The target is super-infection exclusion protein B from Bacillota.

Target sequence: MEFNFSLELYVLYKEDNHTEELPIHDGAVRWLKQNMVITETTNQYMVSDLNNAVFPFMLNPWVVEAMQNDEELVNEFSKAYKKMESKYNKMISNRY

Starting binder sequence: SSSLSTLARKFLRLLLAYAELKEILIEEEEEAESEESKAKIEKKAEEILSEVRKTKKQIIKEIDN

Co-folded model of the target and the binder:
């Protein structure tokens, strides 16, 4: 099952410096990197746990600029994120 | 640049549309929806992905300028 690329992008946008530690083997992370949406913020790779490695990634500046200058675009992403977050919270709530 | 900003916004909206269609496909597979319905959504998703790739190439061109 593919991860929702737009949700990952939005999470990065919300961080103070648009940076988040992300698993490098995740399909969505690889896709976003391949498409120049995110980039690695370090040139060192942690070797001791390569199979579960997380790396700090940031949104590329051209993405950040586009979102900062288009409130409607950010609202579209926010709405999509809130829809998925709500589904997750409903699922947890129904356990009880 | 204005050109880069326009391309970037188009690219990001295409990504959002693509991701939403893929989520619908996952839901339809789980609920055994019609094969015709799934094929139409898959075709639309592939069309969007093609536009994503074209727009990415234009963005790279603008960044290199």
């Amino acid at each position: 099952m593919e991860f929702n690329f737009s949700l990952e992008l939005y999470v990065l946008y919300k961080e103070d410096n648009h940076t988040e530690e992300l698993p490098i083997h995740d399909g969505a992370v690889r896709w976003l990197k391949q498409n120049m949406v995110i980039t690695e913020t370090t040139n060192q790779y942690m070797v001791s746990d390569l199979n579960n490695a997380v790396f700090p990634f940031m949104l590329n500046p051209w993405v950040v600029e586009a979102m900062q200058n288009d409130e409607e675009l950010v609202n579209e992403f926010s709405k999509a994120y809130k829809k998925m977050e709500s589904k997750y919270n409903k699922m947890i709530s129904n356990r009880y | 640049s204005s050109s880069l900003s326009t391309l970037a916004r188009k690219f990001l909206r295409l990504l959002l549309a693509y991701a939403e269609l893929k989520e619908i496909l996952i839901e339809e597979e789980e609920e055994a929806e019609s094969e015709e319905s799934k094929a139409k959504i898959e075709k639309k998703a592939e069309e969007i992905l093609s536009e994503v790739r074209k727009t990415k190439k234009q963005i790279i061109k603008e960044i290199d300028n």

All structures and binding outcomes described here are computed predictions, and none has been measured.

## Candidate 1: L12M

With L12M, predicted binding is weaker than for the starting design, which serves as the reference. Leu12, in the binder's first helix, rests against the target's Val63, Leu73 and Phe77. Methionine keeps Leu73 and Phe77, gives up Val63 and reaches Leu9, Ala66 and Met67. The wider reach brings no benefit, perhaps because a flexible chain fills this hydrophobic site less snugly than branched leucine.

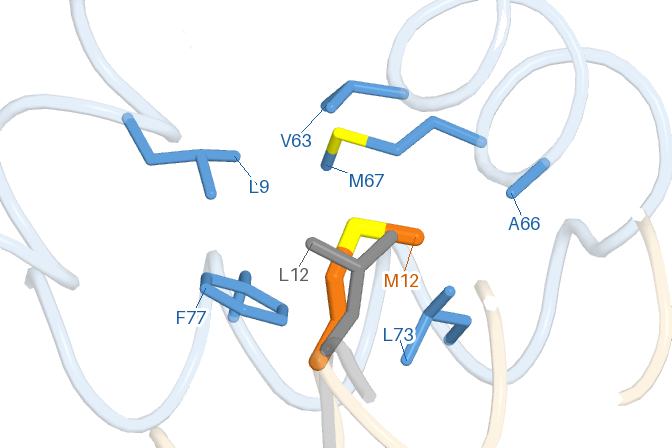
L12M beside target Leu9, Val63, Ala66, Met67, Leu73 and Phe77, with the old side chain gray, the new one orange and target residues blue. The close-ups each come from a single predicted structure, whose polar contacts are dashed; only those that persist from model to model count as bonds in the text.

## Candidate 2: R13N

R13N makes predicted binding much weaker. The binder's Arg13 forms salt bridges with target Asp70 and Glu76 and lies against Leu73. Asparagine loses the bridges and only grazes Leu73. Being short and polar, it probably replaces neither arginine's charge pairing nor its nonpolar contact. New contacts from binder Lys22 and Ile26 to target Phe3 do not compensate.

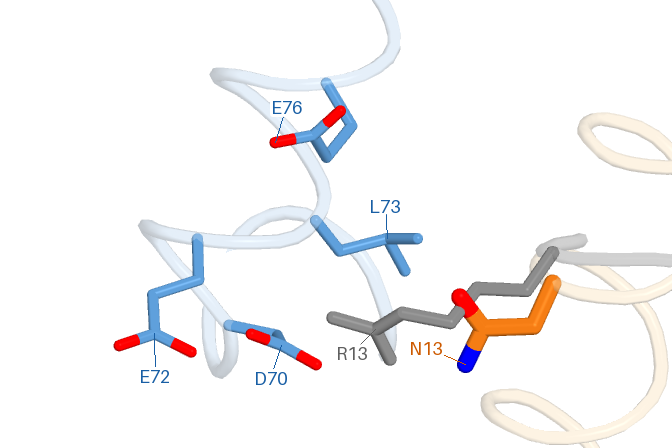
R13N with target Asp70, Glu72, Leu73 and Glu76.

## Candidate 3: F11I

Predicted binding is weaker after F11I. Phe11, in the binder's first helix, sits against target Val37 and Trp62, whereas isoleucine merely brushes Val37. A broad aromatic ring seems better able to span these residues. Nearby contacts also shift: binder Ser5 gains a hydrogen bond to the backbone of target Ala66, while binder Arg9 no longer packs against Asp70.

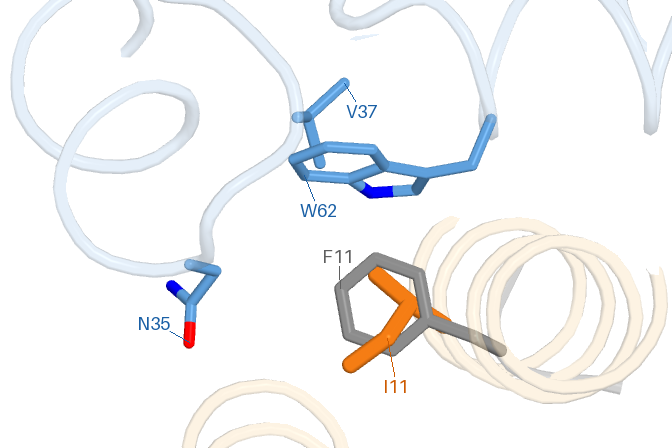
F11I with target Asn35, Val37 and Trp62.

## Candidate 4: L16A

The L16A swap leaves predicted binding much weaker. In the reference, the binder's Leu16 leans on Glu76 and Phe77 in a target helix. With alanine, the complex cannot be modelled reliably, so there are no new contacts to compare. Trimming the side chain to a methyl group plausibly removes hydrophobic packing that holds the binder in place.

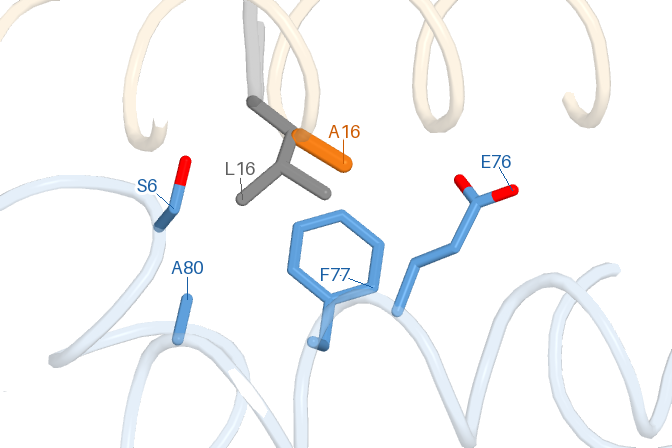
L16A with target Ser6, Glu76, Phe77 and Ala80.

## Candidate 5: A8L

For A8L, predicted binding is much weaker. Ala8, early in the binder's first helix, lies against target Trp62, and the leucine variant finds no dependable placement on the target. The likely cause is crowding: alanine lets the helix approach the tryptophan closely, and a larger side chain may hold it away.

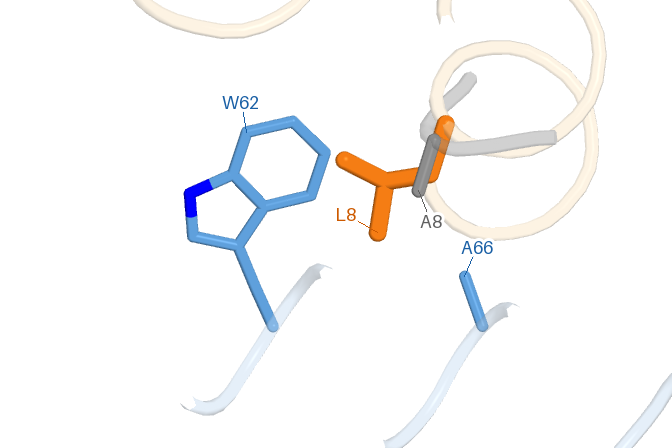
A8L with target Trp62 and Ala66.

## Candidate 6: L16I

L16I gives weaker predicted binding. Isoleucine touches target Glu76 and Phe77 just as leucine does, and binder Lys56 adds a hydrogen bond to target Asn35, so the contacts do not explain the decline. Isoleucine branches closer to the backbone, which may fit this surface or the helix less well.

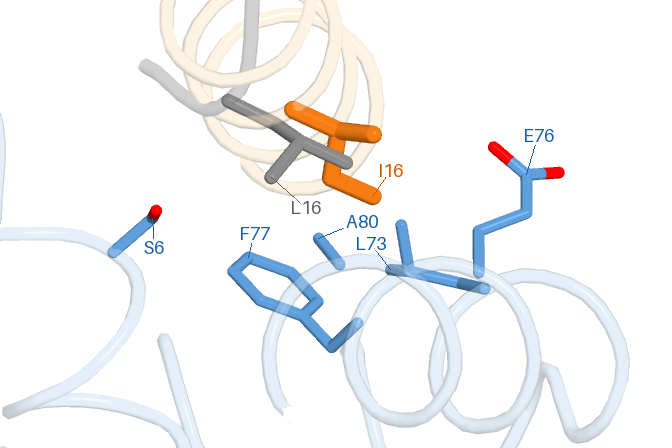
L16I with target Ser6, Leu73, Glu76, Phe77 and Ala80.

## Candidate 7: E20F

Under E20F, predicted binding is weaker. The binder's Glu20, in the first helix, has no lasting contact with the target, while phenylalanine reaches target Ala80. That added contact leaves the outcome unexplained, although a small alanine may offer too little surface to bury a large ring.

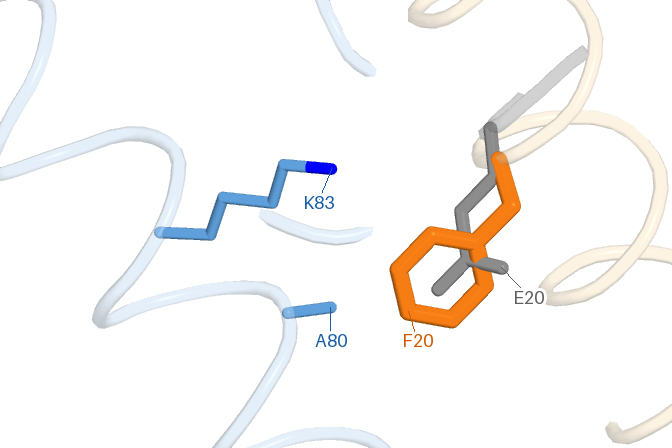
E20F with target Ala80 and Lys83.

## Candidate 8: R9K

R9K leaves predicted binding essentially unchanged. Like arginine, lysine at this first-helix position of the binder lies against target Asp70 and Leu73 and forms a salt bridge with Asp70. Either long, positively charged side chain appears adequate. The swap is not kept.

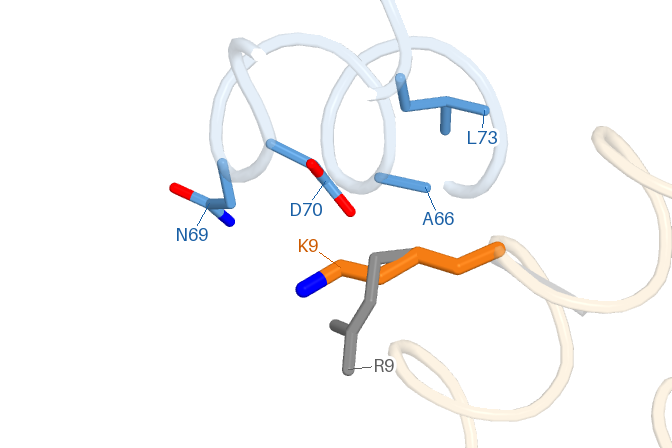
R9K with target Ala66, Asn69, Asp70 and Leu73.

## Candidate 9: R13K

Predicted binding becomes weaker with R13K. Lysine stays against target Leu73 but makes neither of arginine's salt bridges to Asp70 and Glu76. The exchange tolerated at binder position 9 is therefore costly here, possibly because lysine's compact charged tip cannot span the acidic groups and supplies no contact in their place.

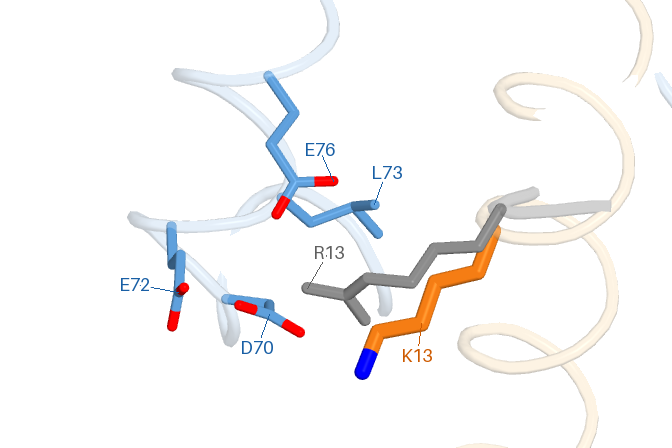
R13K with target Asp70, Glu72, Leu73 and Glu76.

## Candidate 10: R13L

With R13L, predicted binding is about the same. Leucine gives up the salt bridges but packs against both Leu73 and Glu76 of the target. Binder Arg9 also gains a salt bridge with target Glu72 while losing its packing on Asp70, and binder Lys56 forms a hydrogen bond to target Asn35. Nonpolar contact, perhaps aided by these adjustments, can apparently substitute for charge pairing at position 13. The starting design remains the reference.

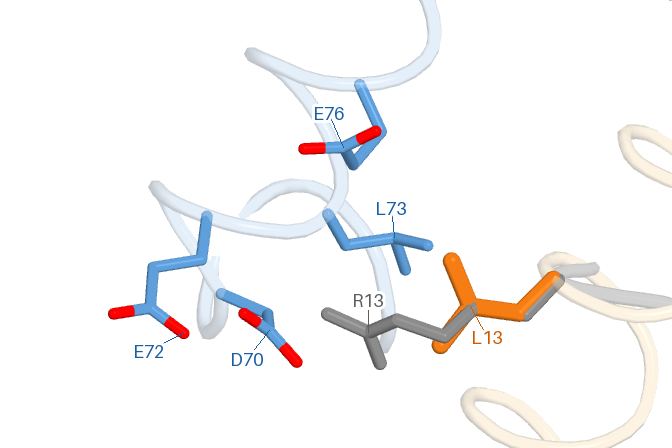
R13L with target Asp70, Glu72, Leu73 and Glu76.

## Candidate 11: A19S

A19S yields stronger predicted binding. Ala19, in the binder's first helix, only skims Asn4 and Ser6 near the target's N-terminus. Serine adds a hydroxyl that hydrogen-bonds to the backbone of Ser6. Binder Leu15 also gains contact with target Phe5, and binder Glu23 forms a hydrogen bond to Asn4. A small polar group seems to help seat the helix against this segment. The candidate becomes the reference.

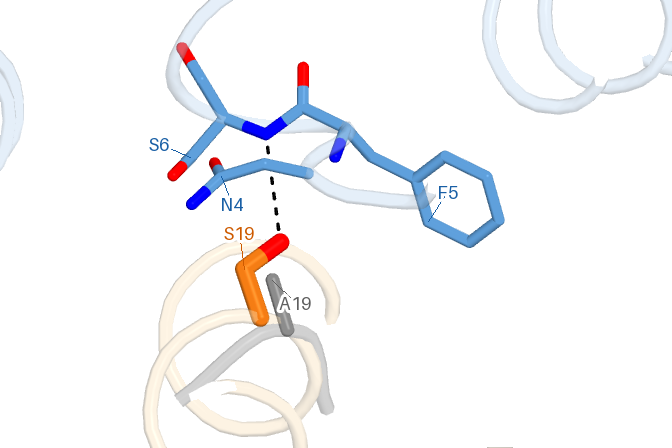
A19S with target Asn4, Phe5 and Ser6.

## Candidate 12: V52I

Adding V52I makes no appreciable difference to predicted binding. Val52, in the binder's second helix, touches target Trp31, and isoleucine does the same. The extra carbon finds no new partner, and the reference keeps valine.

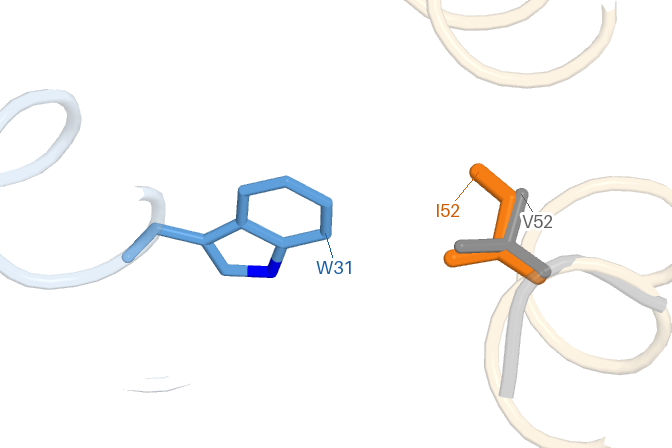
V52I with target Trp31.

## Candidate 13: L16I

Applied to the reference carrying A19S, L16I again makes predicted binding weaker. Contact with target Glu76 and Phe77 persists, while the hydrogen bond from binder Glu23 to target Asn4 disappears. The same decline in both backgrounds suggests that leucine's shape matters as well as its hydrophobicity.

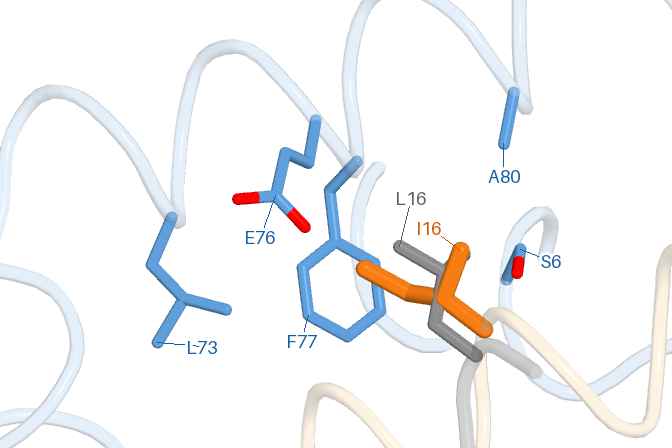
L16I with target Ser6, Leu73, Glu76, Phe77 and Ala80.

## Candidate 14: F11I

In the A19S background, F11I produces much weaker predicted binding. Isoleucine loses the ring's contacts with target Val37 and Trp62 and holds no others. Binder Ile59 also leaves Trp62, and Glu23 loses its hydrogen bond to target Asn4, although binder Leu12 picks up Met67. These scattered losses suggest that the ring helps position both binder helices.

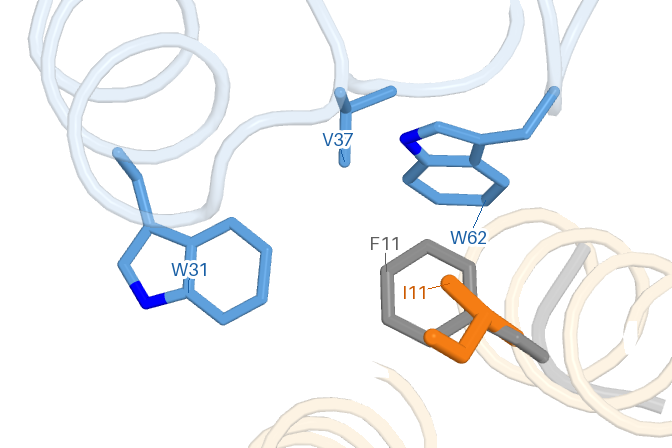
F11I with target Trp31, Val37 and Trp62.

## Candidate 15: A8D

Predicted binding is weaker for A8D. Aspartate still touches target Trp62, but the binder's second helix loses the contacts of Ile59 with Trp62 and Ile60 with Met36. Binder Leu12 and Glu20 newly reach Trp62 and Ala80, respectively, hinting that the binder has shifted. As with leucine, extra bulk may be the difficulty, here combined with a charge beside an aromatic surface.

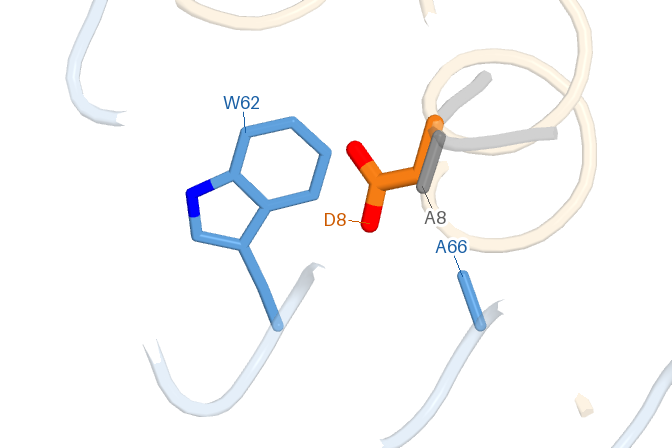
A8D with target Trp62 and Ala66.

## Candidate 16: F11Y

F11Y results in stronger predicted binding. Tyrosine keeps the ring against target Trp62, gives up Val37 and forms a hydrogen bond to the backbone of Asn35. Binder Leu4, Arg9 and Arg13 gain packing against target Trp62, Ala66 and Glu76, respectively. In exchange, binder Ser19 loses its bond to the Ser6 backbone, Glu23 its bond to Asn4, and Val52 its contact with Trp31. The net gain plausibly comes from adding a polar anchor while preserving the aromatic ring. This candidate, A19S+F11Y, becomes the reference.

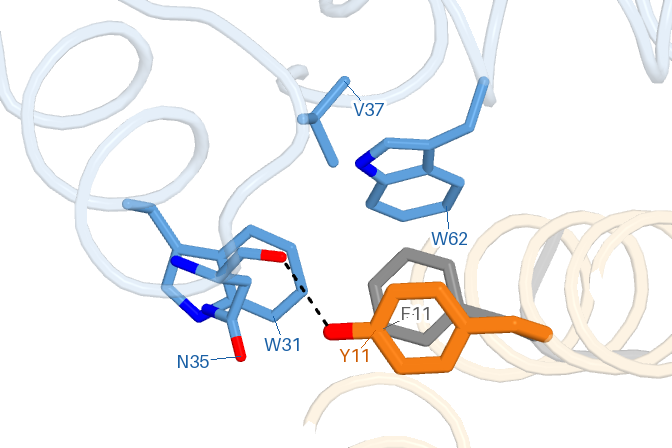
F11Y with target Trp31, Asn35, Val37 and Trp62.

## Candidate 17: L15H

After L15H, predicted binding stays about level. Leu15, in the binder's first helix, rests on target Trp31. Histidine retains that contact, adds a hydrogen bond to Trp31 and reaches Phe5 and Asn35, while binder Glu23 meets target Phe3. The cost of burying a polar ring may offset these additions. The swap is not carried forward.

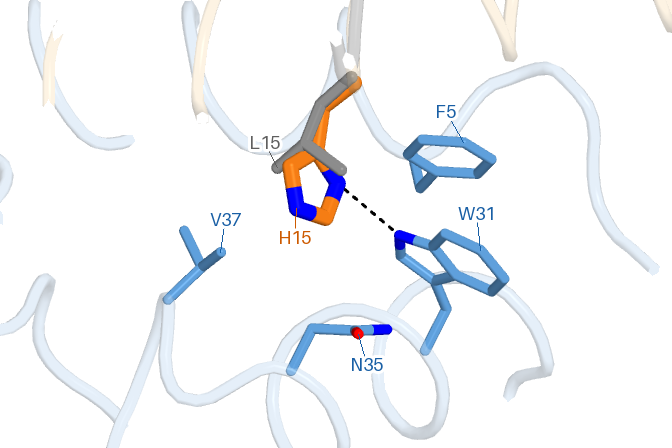
L15H with target Phe5, Trp31, Asn35 and Val37.

## The resulting design and the target's preferences

The best design is candidate 16, A19S+F11Y. Its predicted binding is much stronger than that of the starting design, and its interface is modelled with confidence.

Final binder sequence: SSSLSTLARKYLRLLLAYSELKEILIEEEEEAESEESKAKIEKKAEEILSEVRKTKKQIIKEIDN

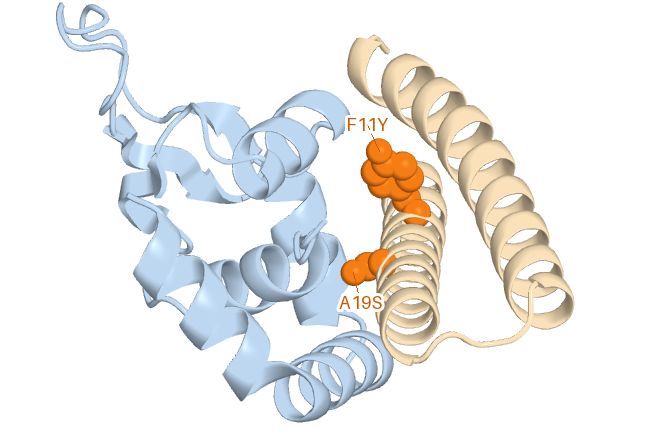
The whole final complex, with the target pale blue, the binder pale orange and the side chains that differ from the start shown as orange spheres.

The predictions favor a binder whose first helix carries most of the interface through closely fitted hydrophobic side chains. Leucine is preferred at binder position 12, against target Val63, Leu73 and Phe77, and at position 16, against Glu76 and Phe77. Target Trp62 calls for a small residue, alanine, at position 8 and an aromatic ring at position 11, best of all a tyrosine that also bonds to the Asn35 backbone. Binder Leu4 and the second helix's Ile59 and Ile63 also cover Trp62, and Ile60 meets Met36, although these positions are untested.

Around this core, serine is favored at binder position 19, where in the final model it touches target Phe5 and hydrogen-bonds to Ser6. Position 9 accepts arginine or lysine opposite target Asp70. Position 13 suits either arginine, which pairs with Asp70 and Glu76, or leucine, which packs against Leu73 and Glu76. Near target Trp31, leucine and histidine perform alike at position 15, as do valine and isoleucine at position 52.

The predictions argue against added bulk or negative charge at binder position 8, loss of the ring at 11, methionine at 12, asparagine or lysine at 13, alanine or isoleucine at 16, and phenylalanine at 20. Extra contacts alone do not ensure stronger predicted binding: the favored swaps each add a hydroxyl within reach of a target partner while keeping the side chain's basic shape.